# Facing Two Arginines: A Minibinder for a Bacterial Cation Transporter

Two arginines, one residue apart on a strand, give this target site its character. Both carry positive charge, and a binder has to answer them while also covering a nearby loop with a greasy isoleucine at its tip. The target is a cation transporter from Anaerobiospirillum, possibly one domain of it. The binder is an 87-residue minibinder. Structures and outcomes alike are a model's predictions: plausible, but never tested in a laboratory.

Target sequence: MGFVTNLAIKGKAKFLVSQVQIASMIEGRLRVIYSELKHDAELRSQVHNELSQIKEITSFTINPITGSVVINYDQTKAAQNQFLSELLLQAHAKWQKARA

Starting binder: MSSSKESKKSEYISQLRKLALKKENEEFRSKVDKVISLMEKKKVSEEMLALIEIFIDAMAGLAAGQKEYDEEDLMDNADVILKALED

Here is the predicted structure of the unmutated complex.
């Protein structure tokens, strides 16, 4: 599942990052606002399940009132998870653009 | 007064007061005081009580030092609840 899986991972990460506002980003911690989470319980469950499956994530919250997602992750191990590493790459690029 | 809904509302008000006293941020404490005041003056739906419970959990998590909760989000959370209660 190398090349095809890698391309799918990049596409998914890019799409997800395009849907969110990056509220803050520092080493080991990402906070995003995803407004659809405020009124879509199925989406909240899906996001919860997906984040729960990533062992490099140390803790997270999903706040259905504000649409805030906080993701704490092991900075040194993040590269070992292709989806997490691509997500962080895309988020960092977006965060830097918003600051420019 | 002894309904499950009214008992839950009274309990949540008590928890909000207790947790607000632990916060040093005066702006935040003022927002929580307003939430309590509105809860005491108005009928509060089951949906609103569920949102207030989530807010209480976030306050408690921050007070306990849990890193997955966020101070800026907590402030935003208070604003959303206030707006919903004022409607």
């Amino acid at each position: 599942m190398g090349f095809v899986t890698n391309l799918a991972i990049k596409g998914k990460a890019k799409f997800l990052v395009s849907q969110v506002q990056i509220a803050s980003m520092i080493e080991g911690r990402l906070r995003v606002i995803y407004s659809e989470l405020k009124h879509d319980a199925e989406l909240r469950s899906q996001v919860h399940n997906e984040l729960s499956q990533i062992k490099e994530i140390t803790s997270f919250t999903i706040n259905p009132i504000t649409g805030s997602v906080v993701i704490n992750y092991d900075q040194t191990k993040a590269a070992q998870n292709q989806f997490l590493s691509e997500l962080l790459l895309q988020a960092h690029a977006k965060w830097q653009k918003a600051r420019a | 007064m002894s309904s499950s809904k009214e008992s839950k509302k009274s309990e949540y008000i008590s928890q909000l007061r207790k947790l607000a006293l632990k916060k040093e941020n005066e702006e935040f404490r003022s927002k929580v005081d307003k939430v309590i005041s509105l809860m005491e003056k108005k009928k509060v739906s089951e949906e609103m009580l569920a949102l207030i419970e989530i807010f209480i959990d976030a306050m408690a998590g921050l007070a306990a030092g849990q890193k997955e909760y966020d101070e800026e989000d907590l402030m935003d959370n208070a604003d959303v609840i206030l707006k919903a209660l004022e409607d």

The arginines are the target's R29 and R31. Around them lie the strand residues S59 to N63, S68, V70 and N72, and the loop residues P64, I65 and T66. The starting binder meets the arginines with acids, D70, E72 and D73. It lays L51, I54 and V80 against I65, and runs a loop, K67 to Y69, along the strands. Each trial below changes the parent, meaning the best design so far.

## Trial 1: E72W/D73N/N77Q

What happens when three polar residues on helix 4 change together? In the parent, the binder's E72 and D73 form salt bridges with the target's R31. D73 also hydrogen-bonds to N63 and T66, and packs on T66 and S68. N77 hydrogen-bonds to N63 and rests on I65 and T66.

Prediction: the triple substitution is predicted to be very harmful, and the parent stays. The model no longer settles on a placement for the binder, so there are no new contacts to read. A likely reason is charge, since E72W and D73N remove two negative charges that faced R31.

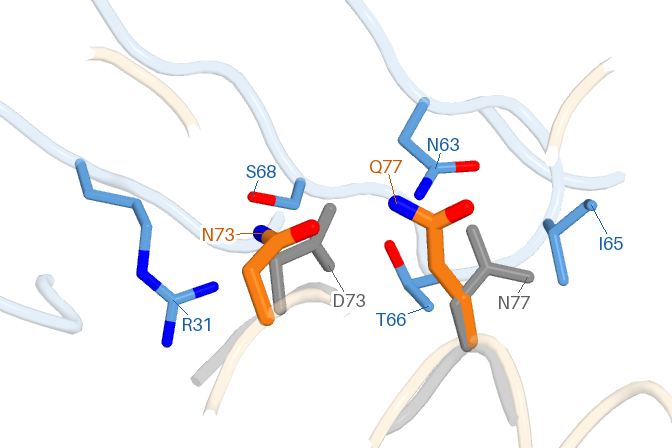
D73N and N77Q, with the target's R31, N63, I65, T66 and S68; the old side chains are gray, the new ones orange and the target's residues blue, and the variant is laid onto the earlier design's pose. Here and below, any dashes link polar atoms that lie close in one sampled model; the text goes by what most predictions agree on, which may be fewer bonds.

## Trial 2: L51I/Y69F/E72R

Can the site take a reshaped leucine, a tyrosine without its hydroxyl and an acid turned into a base? The binder's L51 packs on the target's I65. Y69 packs on T61, and its backbone hydrogen-bonds to R29. E72 forms a salt bridge with R31.

Prediction: a large predicted loss, so the parent is kept. The binder's position becomes uncertain. The simplest inference is repulsion, because E72R sets a positive side chain where a negative one had paired with R31. The trial can't show how much the other two substitutions matter.

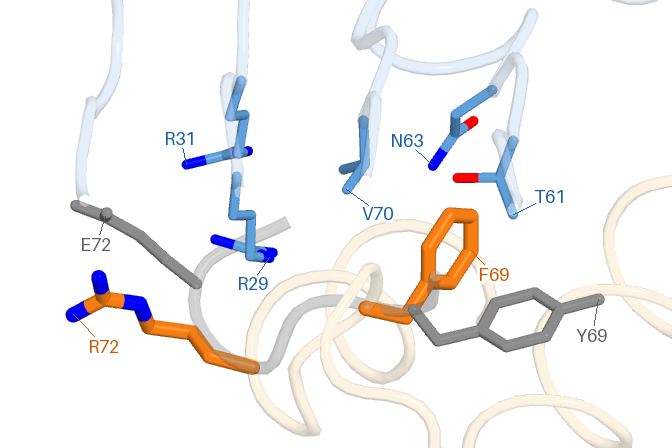
Y69F and E72R, with the target's R29, R31, T61, N63 and V70.

## Trial 3: E68D/I81Q

Does the length of the acid at position 68 matter, and does position 81 need to be greasy? The binder's E68 packs on the target's S59, F60 and T61, and its backbone hydrogen-bonds to T61. On helix 4, I81 only grazes I65.

Prediction: the pair is predicted to destabilize the complex severely, and the parent doesn't change. No dependable pose emerges. I81Q may contribute by putting a polar group near greasy I65, but the two substitutions were not separated.

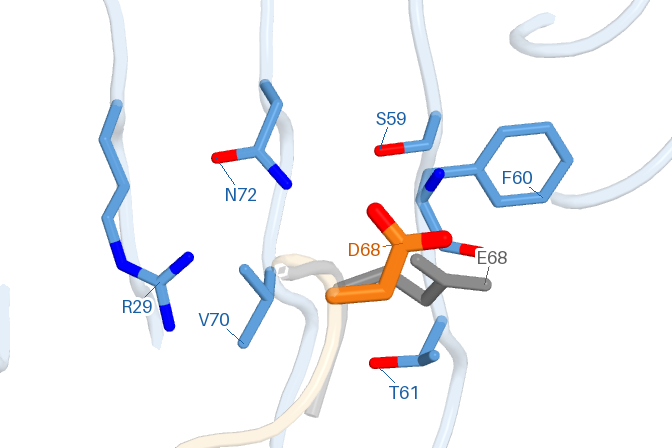
E68D, with the target's R29, S59, F60, T61, V70 and N72; the variant is laid onto the earlier design's pose.

## Trial 4: Y69A/D70N/I81L

How much do the loop's tyrosine and aspartate contribute? The binder's Y69 packs on the target's T61 and makes a backbone hydrogen bond to R29. Next to it, D70 forms salt bridges with both R29 and R31 and packs on R31. I81 sits at the fringe of I65.

Prediction: this variant is predicted to bind far worse, so it isn't carried forward. Its pose can't be trusted. Charge again offers a reasonable explanation: asparagine is close to aspartate in size but can't form a salt bridge with the arginines. Losing the tyrosine ring may also count.

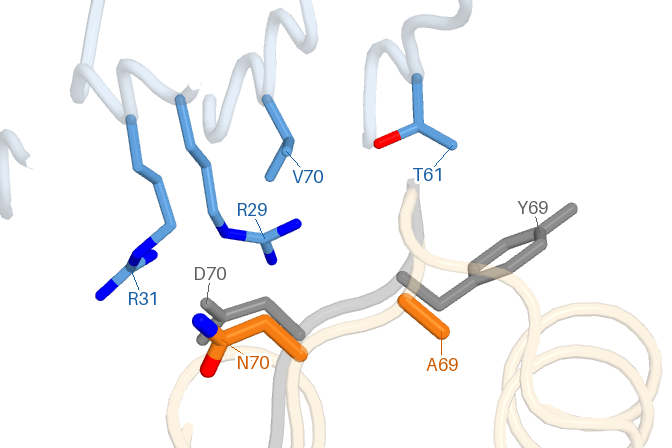
D70N and Y69A, with the target's R29, R31, T61 and V70; the variant is laid onto the earlier design's pose.

## Trial 5: L51V/D70M/D73Q

Could uncharged side chains stand in for two of the binder's acids? D70 pairs with the target's R29 and R31. D73 pairs with R31, hydrogen-bonds to N63 and T66, and packs on T66 and S68. L51, trimmed here to valine, lies against I65.

Prediction: binding is predicted to be strongly impaired, and the parent remains in place. The model finds no firm arrangement of the two chains. Methionine and glutamine are both neutral, so the arginines probably lose much of their charge partnering.

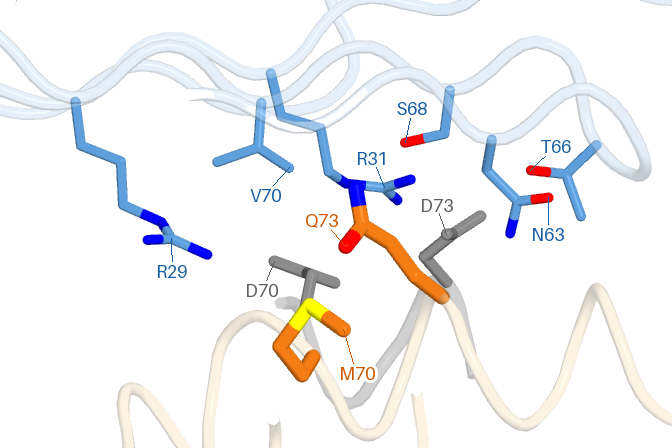
D73Q and D70M, with the target's R29, R31, N63, T66, S68 and V70; the variant is laid onto the earlier design's pose.

## Trial 6: E68Q/N77Y

Is there room for a tyrosine on helix 4, and does position 68 need its charge? The binder's N77 hydrogen-bonds to the target's N63 and packs on I65 and T66. E68 lies over S59, F60 and T61, with a backbone hydrogen bond to T61.

Prediction: another large predicted loss, with the parent unchanged. The interface is no longer resolved with any confidence. Size is one plausible cause, as tyrosine is much bulkier than the asparagine it replaces, though E68Q could share the blame.

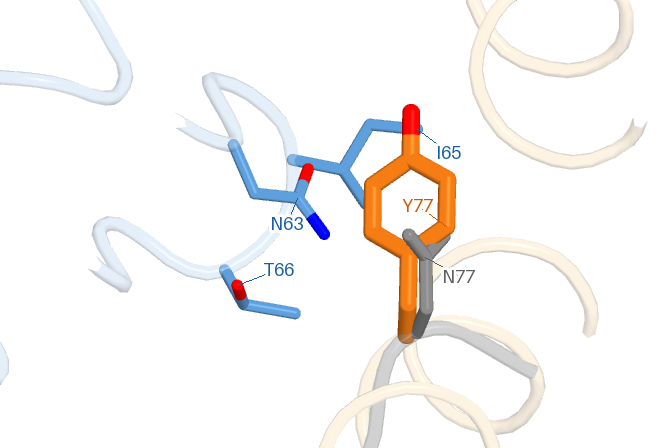
N77Y, with the target's N63, I65 and T66; the variant is laid onto the earlier design's pose.

## Trial 7: E68A

What does the glutamate at 68 do, taken by itself? Its contacts in the parent are packing on the target's S59, F60 and T61 and a backbone hydrogen bond to T61. Alanine removes both the charge and most of the side chain.

Prediction: the single substitution is predicted to be very harmful, and the parent holds. Yet A68 is modelled with the same contacts as E68, so the contacts don't explain the result.

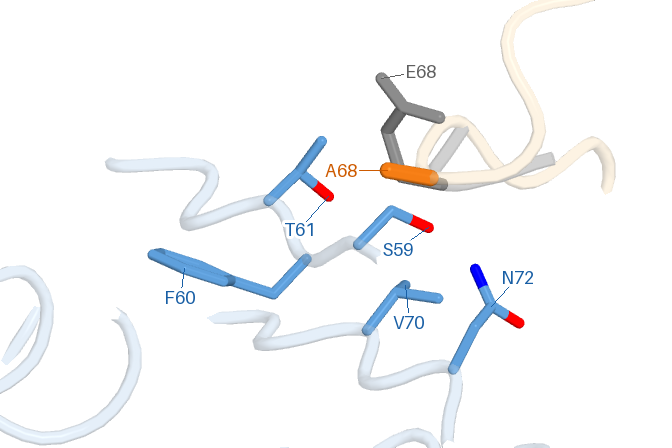
E68A, with the target's S59, F60, T61, V70 and N72.

## Trial 8: L51K/K67P/E68A

Does E68A behave differently in other company? Here it joins L51K, at the helix 3 position that packs on the target's I65, and K67P, in the loop where K67's backbone hydrogen-bonds to R29 and N72.

Prediction: the combination is predicted to improve binding, a plain gain, and it becomes the new parent. K51 still packs on I65, and P67 and A68 keep the contacts of the residues they replace. Nearby, D73 gains packing on R31 and a hydrogen bond to S68 but stops packing on S68, while D70 no longer packs on R31. One possible reason is that K67P takes a positive charge away from the neighborhood of R29. Since E68A alone fared badly, the benefit depends on its partners, but their shares are unknown.

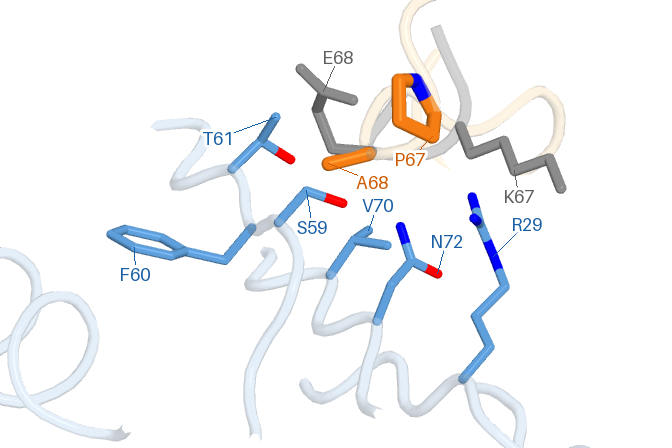
E68A and K67P, with the target's R29, S59, F60, T61, V70 and N72.

## Trial 9: S14R/K51L

Can position 51 go back to leucine in the new parent? K51 packs on the target's I65, as L51 did at the start. S14, on helix 1, has no steady contact with the target.

Prediction: the pair is predicted to be very harmful, so K51 and S14 stay. The binding pose is lost. Leucine had rested on I65 in the starting design, so the known contacts don't explain the drop, and S14R may be involved.

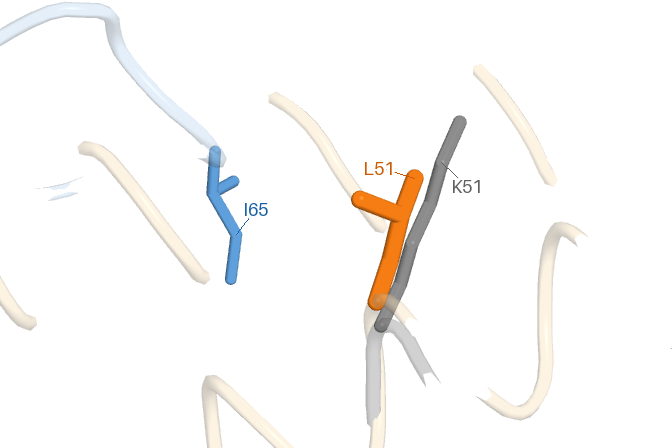
K51L, with the target's I65.

## Trial 10: D73N

What does the charge on D73 contribute, with nothing else altered? In this parent the binder's D73 forms a salt bridge with the target's R31, hydrogen-bonds to N63, T66 and S68, and packs on R31, N63 and T66.

Prediction: D73N is predicted to destabilize the complex greatly, and the parent keeps its aspartate. The model can't place the variant reliably. Asparagine is nearly the same size and still polar, so the missing negative charge opposite R31 is the likeliest cause.

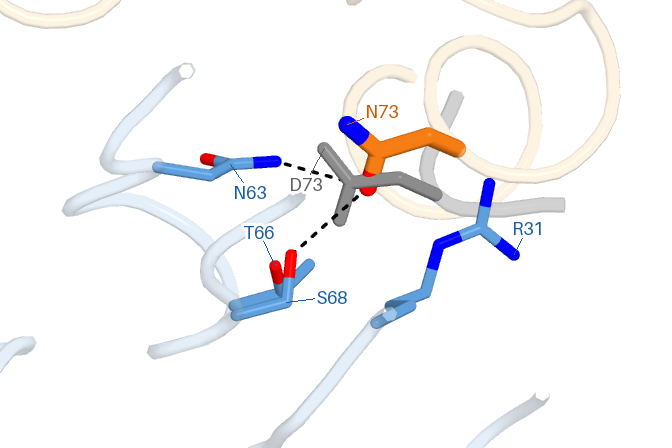
D73N, with the target's R31, N63, T66 and S68.

## Trial 11: P67W/A68F/Y69N

Would large aromatics suit the binder's loop? P67 offers backbone hydrogen bonds to the target's R29 and N72. A68 packs on S59, F60 and T61 and bonds to T61 through its backbone. Y69 packs on T61, with a backbone hydrogen bond to R29.

Prediction: a severe predicted loss, and the parent stands. No settled interface remains. Tryptophan and phenylalanine are far larger than proline and alanine, so crowding against the strands is a fair guess, though Y69N also removes a ring.

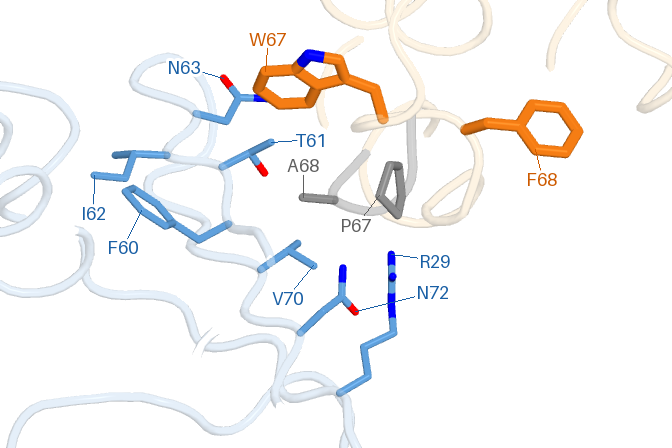
A68F and P67W, with the target's R29, F60, T61, I62, N63, V70 and N72; the variant is laid onto the earlier design's pose.

## Trial 12: L21G/R29K

Can substitutions away from the interface matter? The binder's L21, on helix 1, and its own R29, on helix 2, have no steady contact with the target.

Prediction: the pair is predicted to bind better, a plain gain, and both substitutions enter the parent. Neither G21 nor K29 touches the target steadily, so the contacts offer no explanation, and the two effects can't be told apart.

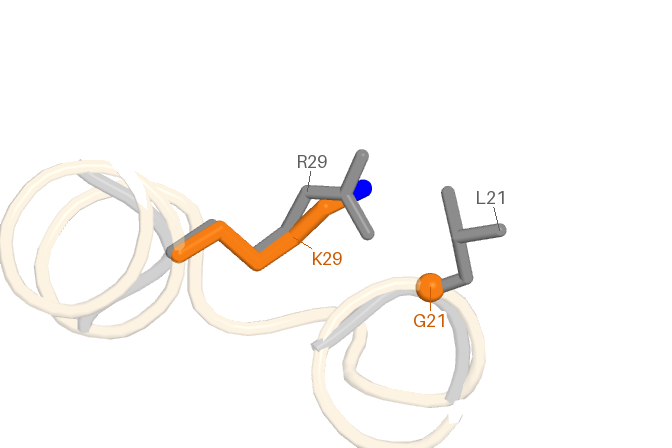
L21G and R29K in the binder, with no target residue close enough to be drawn.

## Trial 13: Y69H/D76K

What if the loop tyrosine becomes histidine while a helix 4 acid becomes a lysine? The binder's Y69 packs on the target's T61 and hydrogen-bonds to R29 through its backbone. D76 forms a salt bridge with R31.

Prediction: binding is predicted to be much worse, and neither substitution is kept. The modelled pose loses its certainty. D76K probably swaps attraction for repulsion at R31, although Y69H may add to the damage.

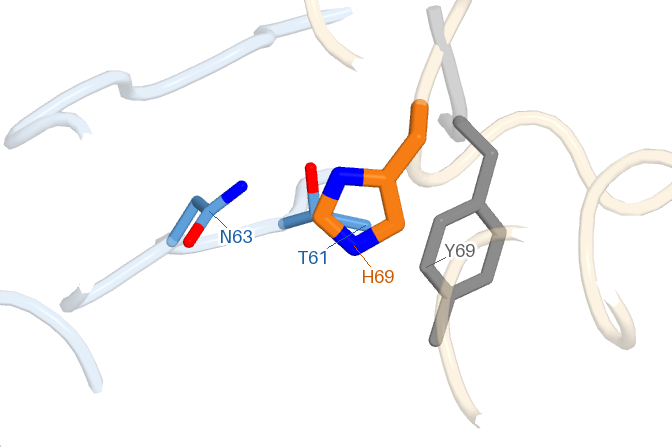
Y69H, with the target's T61 and N63; the variant is laid onto the earlier design's pose.

## Trial 14: V80I

Does a slightly larger greasy side chain help at position 80? The binder's V80, on helix 4, packs on the target's I65.

Prediction: V80I is predicted to be harmless, with essentially no change, and the parent keeps its valine. I80 still packs on I65 and also reaches T66. Both side chains are greasy and similar in size, which may be why they perform alike.

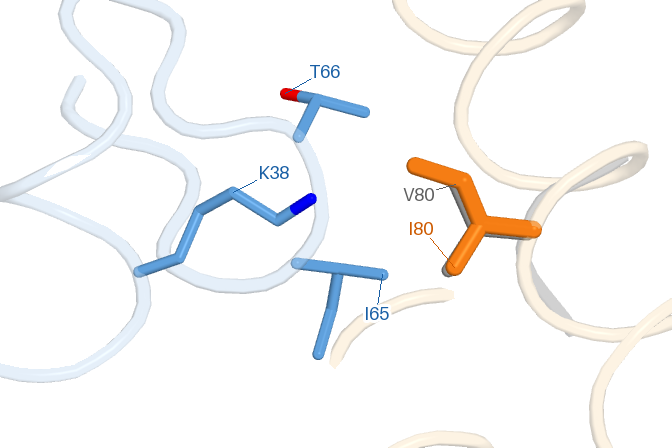
V80I, with the target's K38, I65 and T66.

## Trial 15: D73N

Does D73N fare any differently now that the parent carries G21 and K29? The aspartate's contacts are as before: a salt bridge with the target's R31, hydrogen bonds to N63, T66 and S68, and packing on R31, N63 and T66.

Prediction: the substitution is again predicted to impair binding heavily, and D73 remains. The complex has no well-defined pose. The same inference fits: a neutral side chain can't replace the acid facing R31.

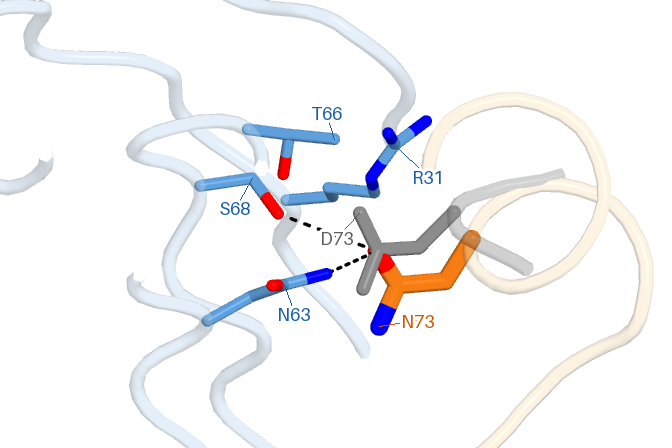
D73N in the later parent, with the target's R31, N63, T66 and S68.

## Trial 16: A58F

Can helix 3 reach more of the target? The binder's A58 makes no steady contact with it, and phenylalanine is a much larger, aromatic replacement.

Prediction: A58F is predicted to stabilize the complex, a plain gain, and joins the parent. F58 packs on the target's T61, I62 and N63. P67 gains packing on S59 but gives up its backbone hydrogen bonds to R29 and N72. The added aromatic surface probably outweighs that cost.

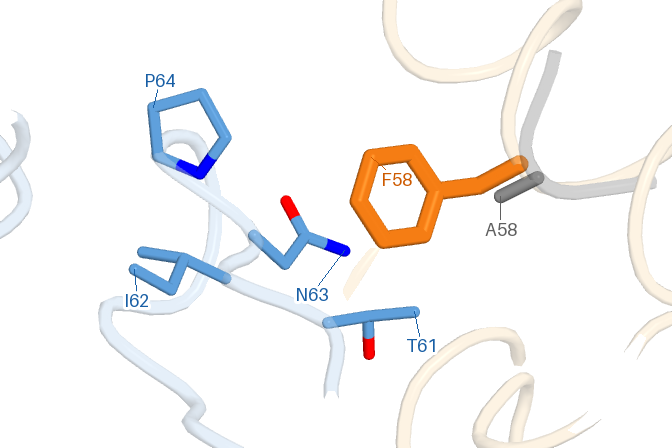
A58F, with the target's T61, I62, N63 and P64.

## The best design

The best design is the parent with A58F, and it is predicted to bind far better than the starting binder. It carries L21G, R29K, L51K, A58F, K67P and E68A.

Best binder: MSSSKESKKSEYISQLRKLAGKKENEEFKSKVDKVISLMEKKKVSEEMLAKIEIFIDFMAGLAAGQPAYDEEDLMDNADVILKALED

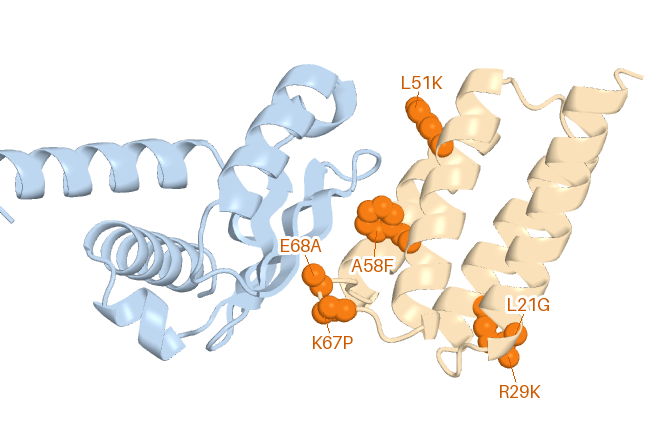
The whole final complex, with the target in pale blue, the binder in pale orange and the side chains that differ from the start as orange spheres.

## What this target wants from a binder

Above all, the predictions favor negative charge opposite the target's arginines. D73 has the clearest case, because D73N alone fails in two parents. D70, which pairs with R29 in the best design, and D76, which pairs with R31, also look worth keeping, though they were changed only alongside other residues. Neutral side chains at 70 and 73, and lysine or arginine facing R31, are best avoided.

The predictions also favor a large aromatic at 58, where phenylalanine covers T61, I62 and N63. Around I65, position 80 accepts valine or isoleucine equally, and I54 packs there but was never varied. Lysine at 51 works in the best design, but its own effect is unproven.

In the loop, alanine at 68 looks favorable only together with K51 and P67, and bulky aromatics at 67 and 68 look risky. Y69 is best left as tyrosine: phenylalanine, alanine, asparagine and histidine all came with large predicted losses, always in combination. N77 deserves similar caution, since neither glutamine nor tyrosine was tolerated there in the combinations tried.